The binder covers a largely aromatic patch on a peroxiredoxin-like family protein from Alphaproteobacteria, where helices and loops bring together tryptophans, tyrosines and a proline, bordered by serines and accessible glycine backbone. All structures and binding outcomes here are computed predictions, not measurements.

Target: MTKPPSLFEKLDALKNASSWRGLYDEFVERLRILNVGAQAPRQGDRFPDIVLPDHLGRHRTLDSLLRQGPLVLSFIRGGWCPYCASELQGRHAALPSLENAGGKLAIVSGELQGRSRLLADKVGSGAIALCDVDHGLALQLGLAFHLGPKMFAAYEGYGVDFNDLYGGIAGILPVPATFVIGQDRTIEFAYAEPDFRLRAEPEDVVDIVASLRG

Starting 94-residue minibinder: SIEELKEELEEELDEIEEYSEAGDIMLKYLDKIEKILNKFPKINLAKEDVKELKDEAEEYKNSDPKEKAYKKIREKVLAFFIENQYFLGHYEYR

The predicted pose of the binder on its target:
């Protein structure tokens, strides 16, 4: 019986097949030169307080998200991004294992107009989707950056309507990032990669959470 | 929907007996997605790229294709469907 592909394998296949690869490689190189994401929190840091609306219209505090156990908090660009979609599929598949290890999953997106409900539906029952209004938390964490005119125009040329999706200042996105946050608010694992085609493996994240129950 | 077209394309490609059969299949589905893309007045880059992919599929069709050529163009065409599926999916919730 063949083993299903890992998240990395799925993302790498799309990366190599995509006609966007050249444009994305240049974009990612620019982000690396500019040290985008270098100020993001690291393992060992204290995660800041959160107050964000969830997919059910409730305002969630960090304490409420941590009440039952460690929190896996994953920032995505949006449901329009195929790489984010693949990540959500992987985290959906891992959600029972994460819950068995005592963890909670929350997905963070700046997308507006009820789109957090769509994200929650994709990940599954038990997960929370949070709306990062005006990218406020991503900015605070040093994850936010401006796409630049070339990348912005390319996405709009394929129908991605940033003003409709995000409102306000169009063309700002977070570096995708995944944090495991302990109940004492210590970051136990941090993954923040300027190359948005790379994501933390769901199984590795589950293993981190499981190790905290020890 | 683009997702349905992608699934149908994959099913037909998975059932070919010879690599030469894939060219017409891909052209058929590239025509179908092009019709969908043409409904969106502001996505000229995607419309240009589908025309380029149709040219690549014609060249593939005319080249006496082998397994490596098939895998390469199959992956590229399917990636195009995946990208458009997600890039255009947000219009359902405007």
């Amino acid at each position: 019986m063949t083993k299903p592909p890992s998240l990395f394998e799925k993302l790498d296949a799309l990366k190599n097949a995509s006609s966007w690869r050249g444009l994305y490689d240049e974009f990612v190189e620019r982000l690396r030169i500019l040290n985008v994401g270098a100020q993001a929190p690291r393992q060992g840091d204290r995660f800041p307080d959160i107050v964000l609306p969830d997919h059910l219209g409730r305002h969630r505090t960090l304490d409420s998200l941590l009440r039952q156990g460690p929190l896996v908090l994953s920032f995505i660009r949006g449901g329009w991004c195929p790489y984010c979609a693949s990540e959500l599929q992987g985290r959906h598949a891992a959600l029972p294992s994460l819950e068995n290890a005592g963890g909670k999953l929350a997905i963070v997106s700046g997308e507006l107009q009820g789109r957090s409900r769509l994200l929650a539906d994709k990940v599954g029952s038990g997960a929370i989707a949070l709306c990062d209004v005006d990218h406020g938390l991503a900015l605070q964490l040093g994850l936010a950056f401006h796409l630049g005119p070339k990348m912005f125009a390319a996405y709009e040329g394929y129908g991605v309507d940033f003003n409709d999706l995000y409102g306000g200042i169009a063309g700002i996105l977070p570096v995708p990032a995944t944090f495991v946050i302990g109940q004492d608010r210590t970051i136990e694992f941090a993954y923040a990669e300027p190359d948005f085609r790379l994501r933390a493996e769901p199984e590795d994240v589950v293993d981190i959470v499981a190790s905290l129950r020890g | 929907s683009i997702e349905e077209l992608k699934e149908e394309l994959e099913e037909e490609l998975d059932e070919i007996e010879e690599y030469s059969e894939a060219g017409d299949i891909m052209l058929k589905y590239l025509d179908k997605i092009e019709k969908i893309l043409n409904k969106f007045p502001k996505i000229n880059l995607a419309k240009e790229d589908v025309k380029e992919l149709k040219d690549e599929a014609e060249e593939y069709k005319n080249s006496d294709p082998k397994e490596k050529a098939y895998k390469k163009i199959r992956e590229k065409v399917l990636a195009f469907f995946i990208e458009n599926q997600y890039f255009l999916g947000h219009y359902e919730y405007r």

The binder engages mainly through its third helix (including positions 45–49) and fourth (including 75–88). Each step makes substitutions in the working design, the best binder so far, which changes only where stated.

## Step 1

Ala46 to Ser and Glu75 to Arg accompany Phe87 to Leu. Phe87 nestles among target Trp20, Trp80, Pro82, Tyr155, Tyr158 and Val160. The combination is likely a major setback. No reliable pose emerges; leucine may underfill this aromatic pocket.

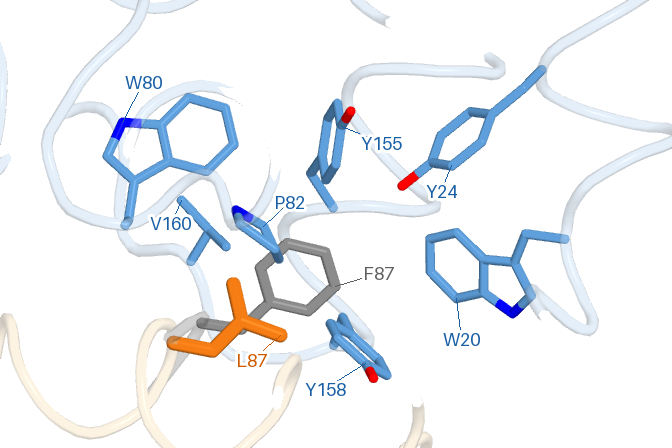
Phe87 to Leu (old side chain gray, new orange) is shown with target Trp20, Trp80 and Tyr158 (blue). Dashes in these pictures mark polar contacts in a single prediction; only those that persist from model to model count as bonds in the text.

## Step 2

Ala46 to Ile and Glu75 to Trp join Tyr86 to Glu. Tyr86 rests against target Trp80, Pro82 and Ala85 and hydrogen-bonds to Gln89. With these included, the binder is predicted to fall far behind the working design. Its placement is uncertain, and a carboxylate may suit that nonpolar surface poorly.

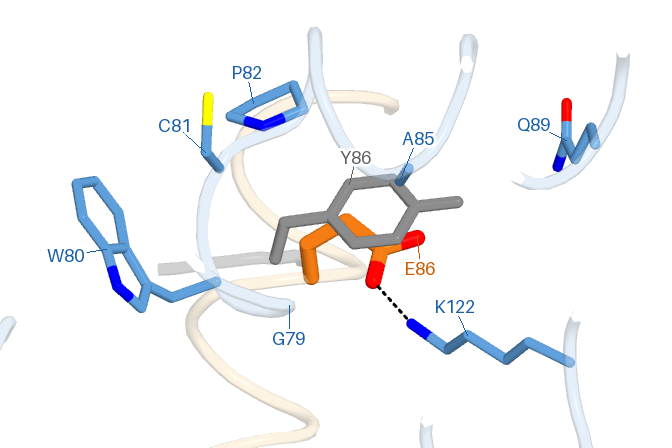
Tyr86 to Glu appears beside target Trp80, Pro82 and Gln89.

## Step 3

Lys42 to Tyr and Glu75 to Met alter marginal contacts, while Glu83 to Asp shortens the hydrogen-bond partner of target Ser18. The set seems to hurt predicted binding badly. Asp83 keeps that bond and Met75 meets target Ala17, so the contacts leave the loss unexplained.

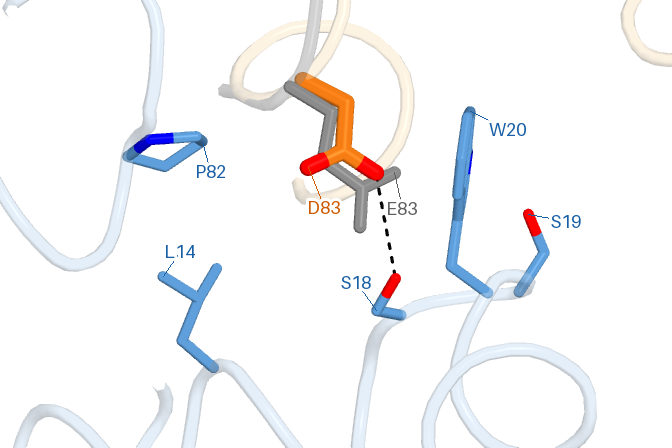
Glu83 to Asp appears near target Ser18 and Ser19.

## Step 4

Lys76 to Arg and Ala79 to Leu change residues facing target Ala17; Leu88 to Glu changes one against target Gly159. The variant is predicted to bind far worse. It has no dependable pose, possibly because leucine crowds the closely approaching target helix.

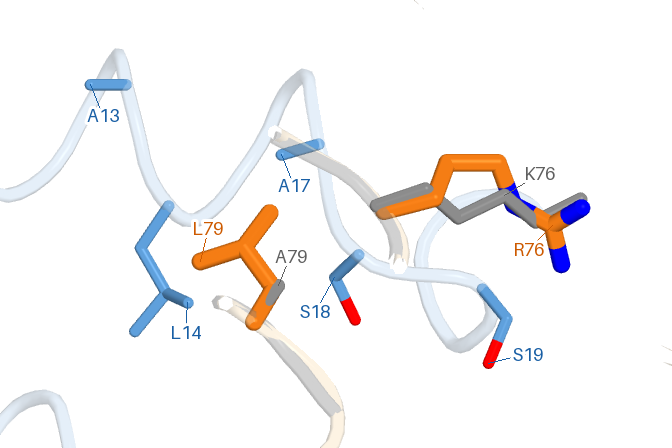
Ala79 to Leu and Lys76 to Arg are overlaid on the earlier pose near target Ala17.

## Step 5

Tyr86 to Val and Phe87 to Asp remove two rings from target Trp80 and Pro82, alongside the peripheral Arg94 to Glu. What they produce is much weaker predicted binding. The pose is unresolved, but burying aspartate among aromatics would probably be costly.

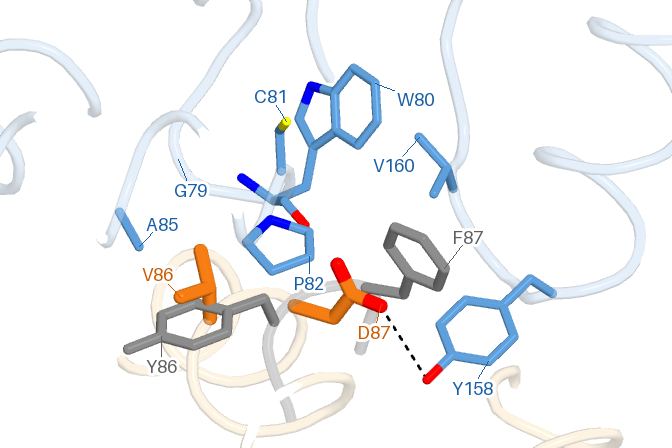
Phe87 to Asp and Tyr86 to Val appear with target Trp80 and Pro82.

## Step 6

Leu45 to His, Ala46 to Arg and Glu83 to Thr replace both backbone partners of target Gly157 and the partner of target Ser18. This is likely a severe setback. No convincing complex forms; arginine may not fit where alanine did.

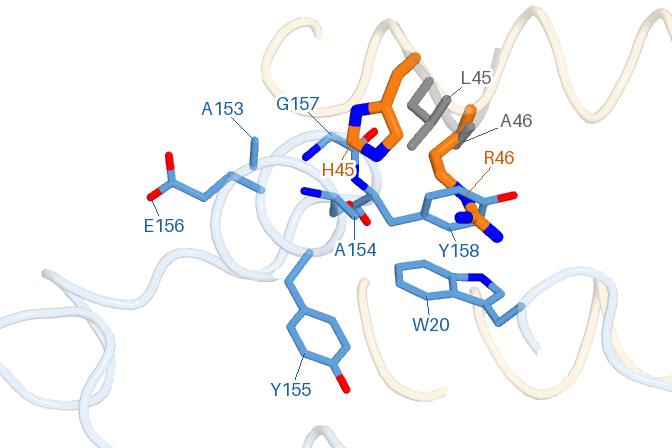
Leu45 to His and Ala46 to Arg are overlaid on the earlier pose near target Gly157 and Tyr158.

## Step 7

Glu83 to His, Phe87 to Pro and His90 to Gln alter contacts with the target's Ser18, aromatic pocket and Gly159 backbone, respectively. Carrying these, the binder is expected to underperform badly. Its position is uncertain, and proline plausibly both vacates the pocket and distorts the helix.

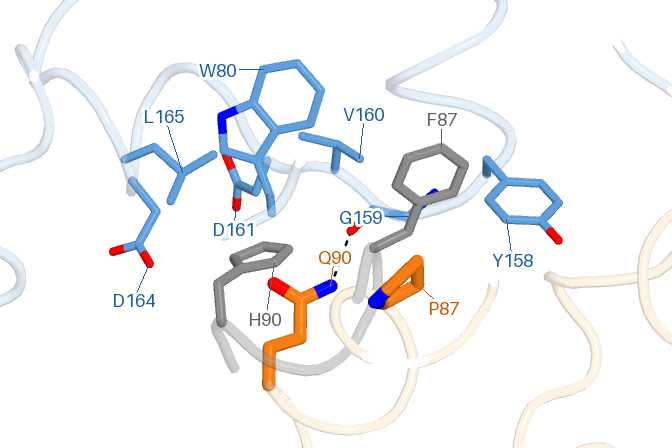
Phe87 to Pro and His90 to Gln appear with target Trp80 and Gly159.

## Step 8

Ile43 to Val trims a loop contact with target Tyr158, Tyr86 to His shrinks the ring on target Pro82, and His90 to Asp replaces a partner of target Gly159. This variant is predicted to bind better and becomes the working design.

Val43 still meets Tyr158, His86 lies on target Pro82 and Ala85, and binder Ile82 reaches target Leu14. Asp90 makes no lasting contact, and binder Tyr91 and Tyr93 lose theirs. Those tail contacts appear dispensable, though no single substitution can be credited.

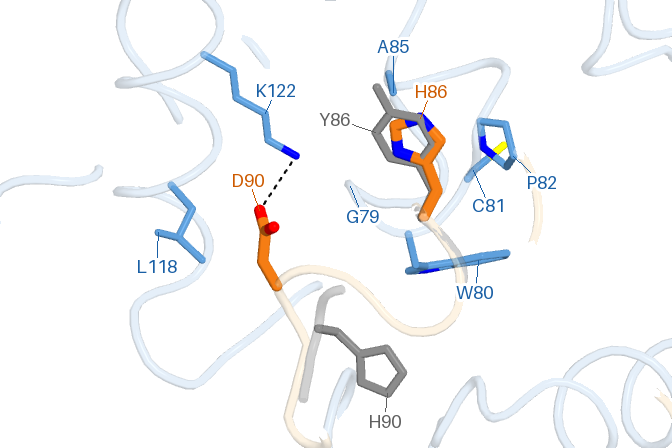
Tyr86 to His and His90 to Asp appear with target Trp80, Pro82 and Ala85.

## Step 9

Ala79 to Tyr enlarges the residue against target Ala17, alongside Lys42 to Leu and Tyr91 to Ser in the loops. The result is much weaker modelled binding. Tyr79 spreads over target Ala13, Leu14 and Ala17 while binder Ile82 loses Leu14, suggesting that the ring displaces existing packing.

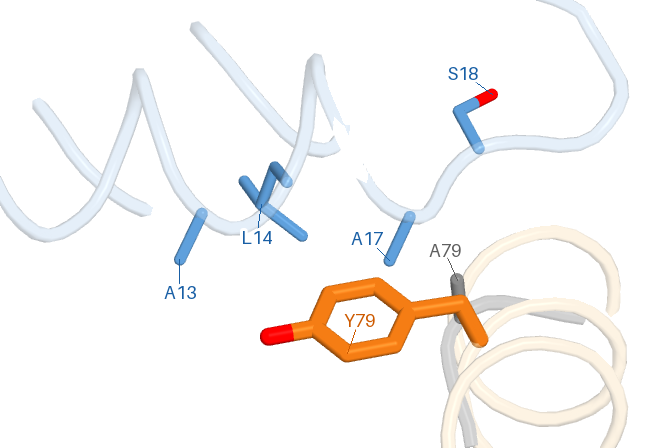
Ala79 to Tyr appears beside target Ala13, Leu14 and Ala17.

## Step 10

Ala46 to Met, Ile82 to Phe and Arg94 to Glu change partners of target Gly157, Leu14 and Gly159, respectively. They are likely a large setback. Phe82 adds target Pro82, but positions 46 and 94 lose their hydrogen bonds to target backbone and binder Phe80 leaves target Tyr158, perhaps outweighing that gain.

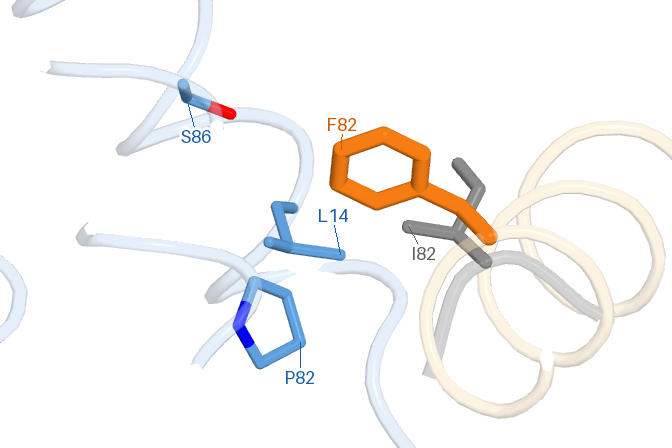
Ile82 to Phe appears with target Leu14 and Pro82.

## Step 11

His86 to Tyr restores the original ring over target Pro82, while Leu88 to Thr and Glu92 to Asn change scarcely engaged residues. With these, the binder is predicted to trail the working design by far. Tyr86 regains target Trp80, yet binder Phe80 loses target Tyr158, which may matter more.

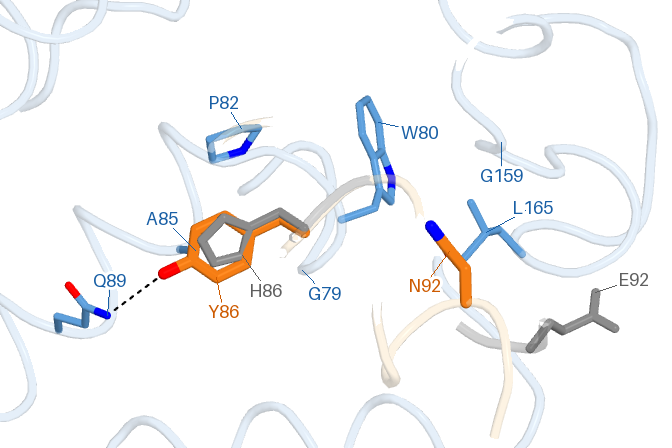
His86 to Tyr and Glu92 to Asn appear with target Trp80, Pro82 and Gly159.

## Step 12

Ala79 to Gly and Glu83 to Asn shorten the partners of target Ala17 and Ser18; Tyr91 to Phe changes an unengaged residue. Together they seem to hurt computed binding greatly. Gly79 only grazes Ala17, Asn83 bonds to target Ser19 instead, and binder Phe87 loses target Pro82, suggesting a shifted helix.

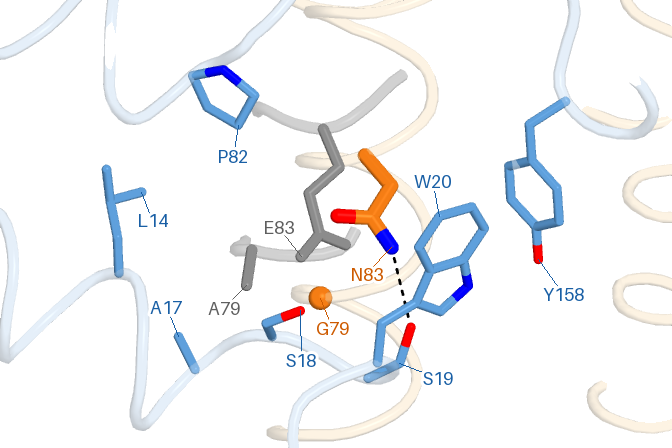
Glu83 to Asn and Ala79 to Gly appear near target Ala17, Ser18 and Ser19.

## Step 13

Leu45 to Tyr, beside target Gly157, joins Phe87 to Leu in the aromatic pocket and Glu92 to His in the tail. The variant binds far worse in the prediction. Leu87 misses target Trp20, Pro82 and Tyr155, and both backbone bonds to Gly157 disappear. Either loss could be responsible.

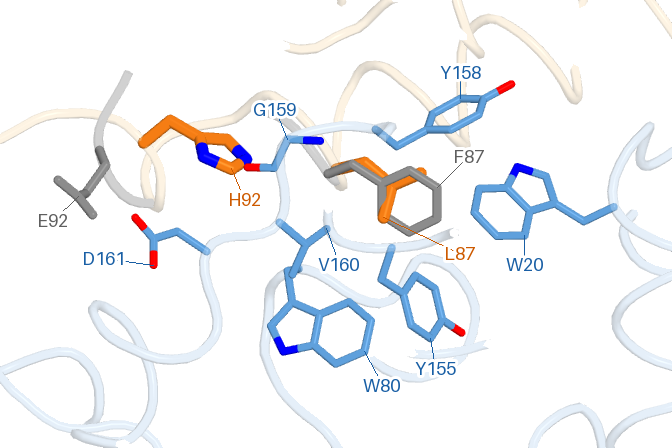
Phe87 to Leu and Glu92 to His appear with target Trp80, Tyr158 and Val160.

## Step 14

Ala46 to Ile and Asp49 to Tyr enlarge two neighbours of target Tyr158, alongside Glu75 to Phe near target Ala17. What they produce is far weaker predicted binding. No trustworthy pose remains; crowding Tyr158 and removing its hydrogen bond with Asp49 are plausible causes.

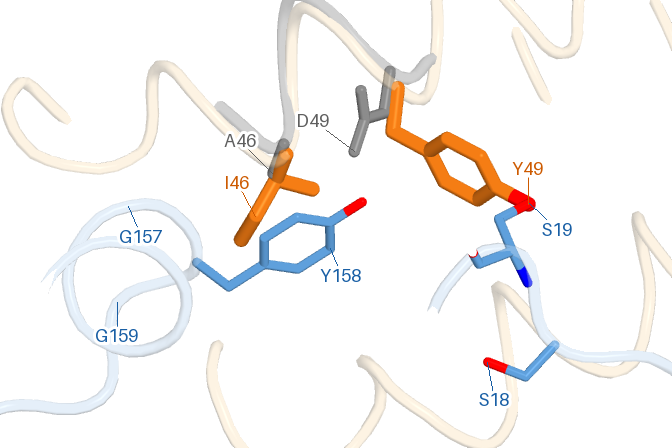
Asp49 to Tyr and Ala46 to Ile are overlaid on the earlier pose near target Tyr158.

## Step 15

Leu45 to Gly removes a side chain lying against target Ala154, Gly157 and Tyr158. Lys42 to Asn at the rim and Ile33 to Leu outside the interface accompany it. The set is likely an improvement and is carried into the working design.

Gly45 gives up the packing but keeps the backbone hydrogen bond to Gly157. Glycine may let the backbones settle together more easily, although its contribution is not isolated.

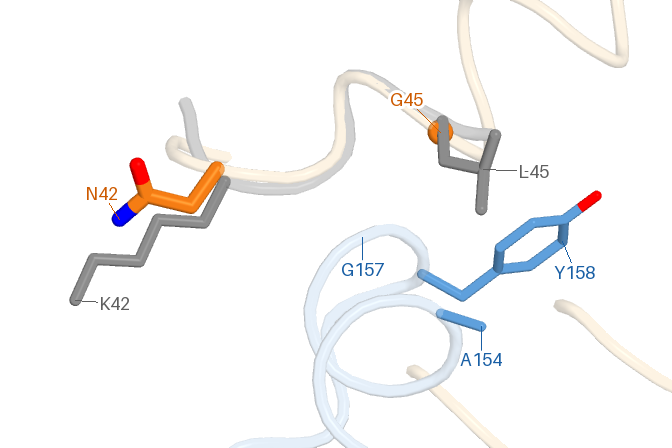
Leu45 to Gly and Lys42 to Asn appear with target Ala154, Gly157 and Tyr158.

## Step 16

Lys76 to Val and Ala79 to Ser change neighbours of target Ala17, and Phe80 to Val takes a ring off target Tyr158. With these included, the binder is expected to underperform severely. It cannot be placed reliably; valine may both miss Tyr158 and weaken the helix.

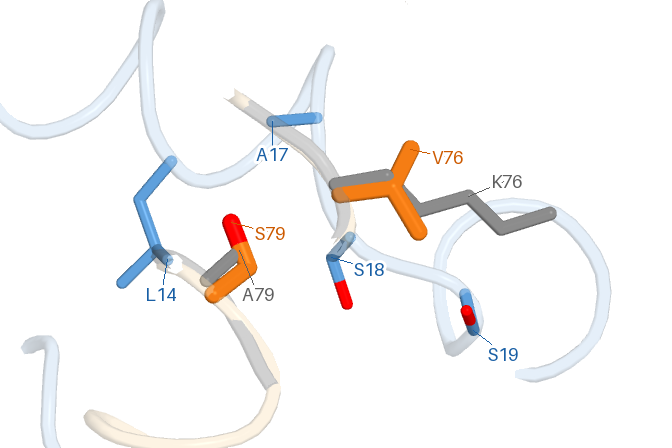
Ala79 to Ser and Lys76 to Val are overlaid on the earlier pose near target Ala17 and Ser19.

## Step 17

Ala46 to Leu adds bulk beside target Tyr158, as Glu75 to Tyr and Ala79 to Tyr do beside target Ala17. They seem to hurt predicted binding sharply. No credible pose results, consistent with limited room around the alanines.

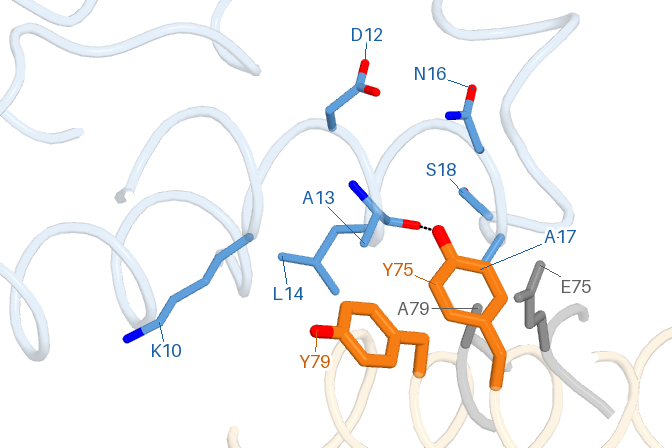
Ala79 to Tyr and Glu75 to Tyr appear near target Ala13 and Ala17.

## Step 18

Gly45 to Asn, Glu83 to Gln and His86 to Asn replace partners of target Gly157, Ser18 and Pro82, respectively. The variant is predicted to bind worse. Asn45 keeps its backbone bond, Asn86 trades target Ala85 for Trp80, and Gln83 leaves Ser18 for target Trp20 and Tyr158. The lost serine bond may contribute.

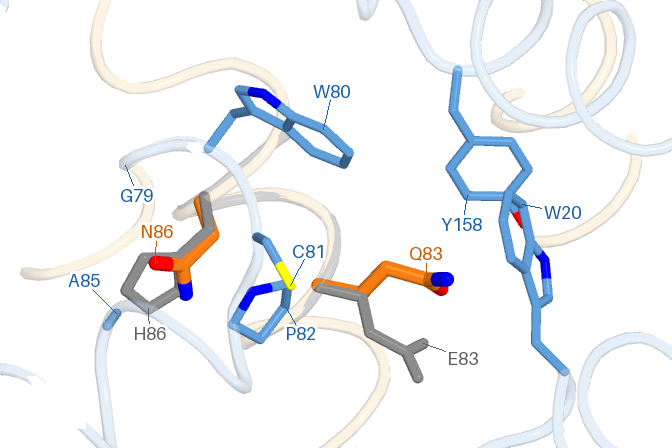
His86 to Asn and Glu83 to Gln appear with target Trp20, Trp80 and Pro82.

## What the predictions favor

The best design comes from step 15 and carries Ile33 to Leu, Lys42 to Asn, Ile43 to Val, Leu45 to Gly, Tyr86 to His and His90 to Asp. Its interface is confidently predicted.

Final sequence: SIEELKEELEEELDEIEEYSEAGDIMLKYLDKLEKILNKFPNVNGAKEDVKELKDEAEEYKNSDPKEKAYKKIREKVLAFFIENQHFLGDYEYR

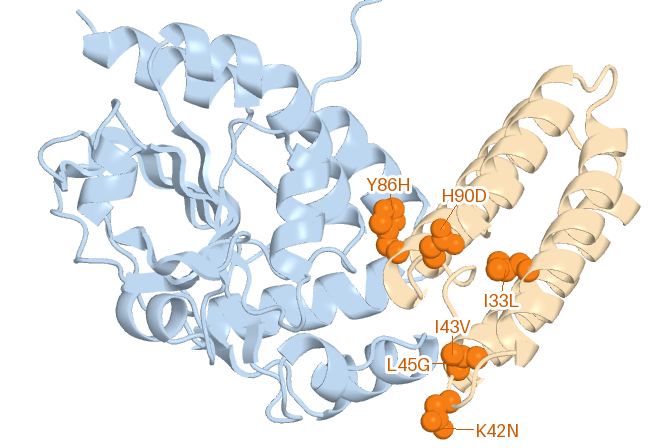
The final complex shows the target in pale blue and the binder in pale orange, with substituted side chains as orange spheres.

Because substitutions come in groups, individual preferences are inferences. The predictions favor phenylalanine at binder position 87 to fill the aromatic pocket, with binder Ala46, Asp49, Phe80 and Asn84 surrounding target Tyr158. They favor small residues at 45 and 46, whose backbones bond to target Gly157, alanine at 79 against target Ala17, glutamate at 83 reaching target Ser18, and a compact histidine at 86 over target Pro82 and Ala85.

They disfavor bulk at 46 or 79, a shortened side chain at 83, and loss of the rings at 80 or 87. Extra contacts at the rim do not appear to compensate for disturbing this core.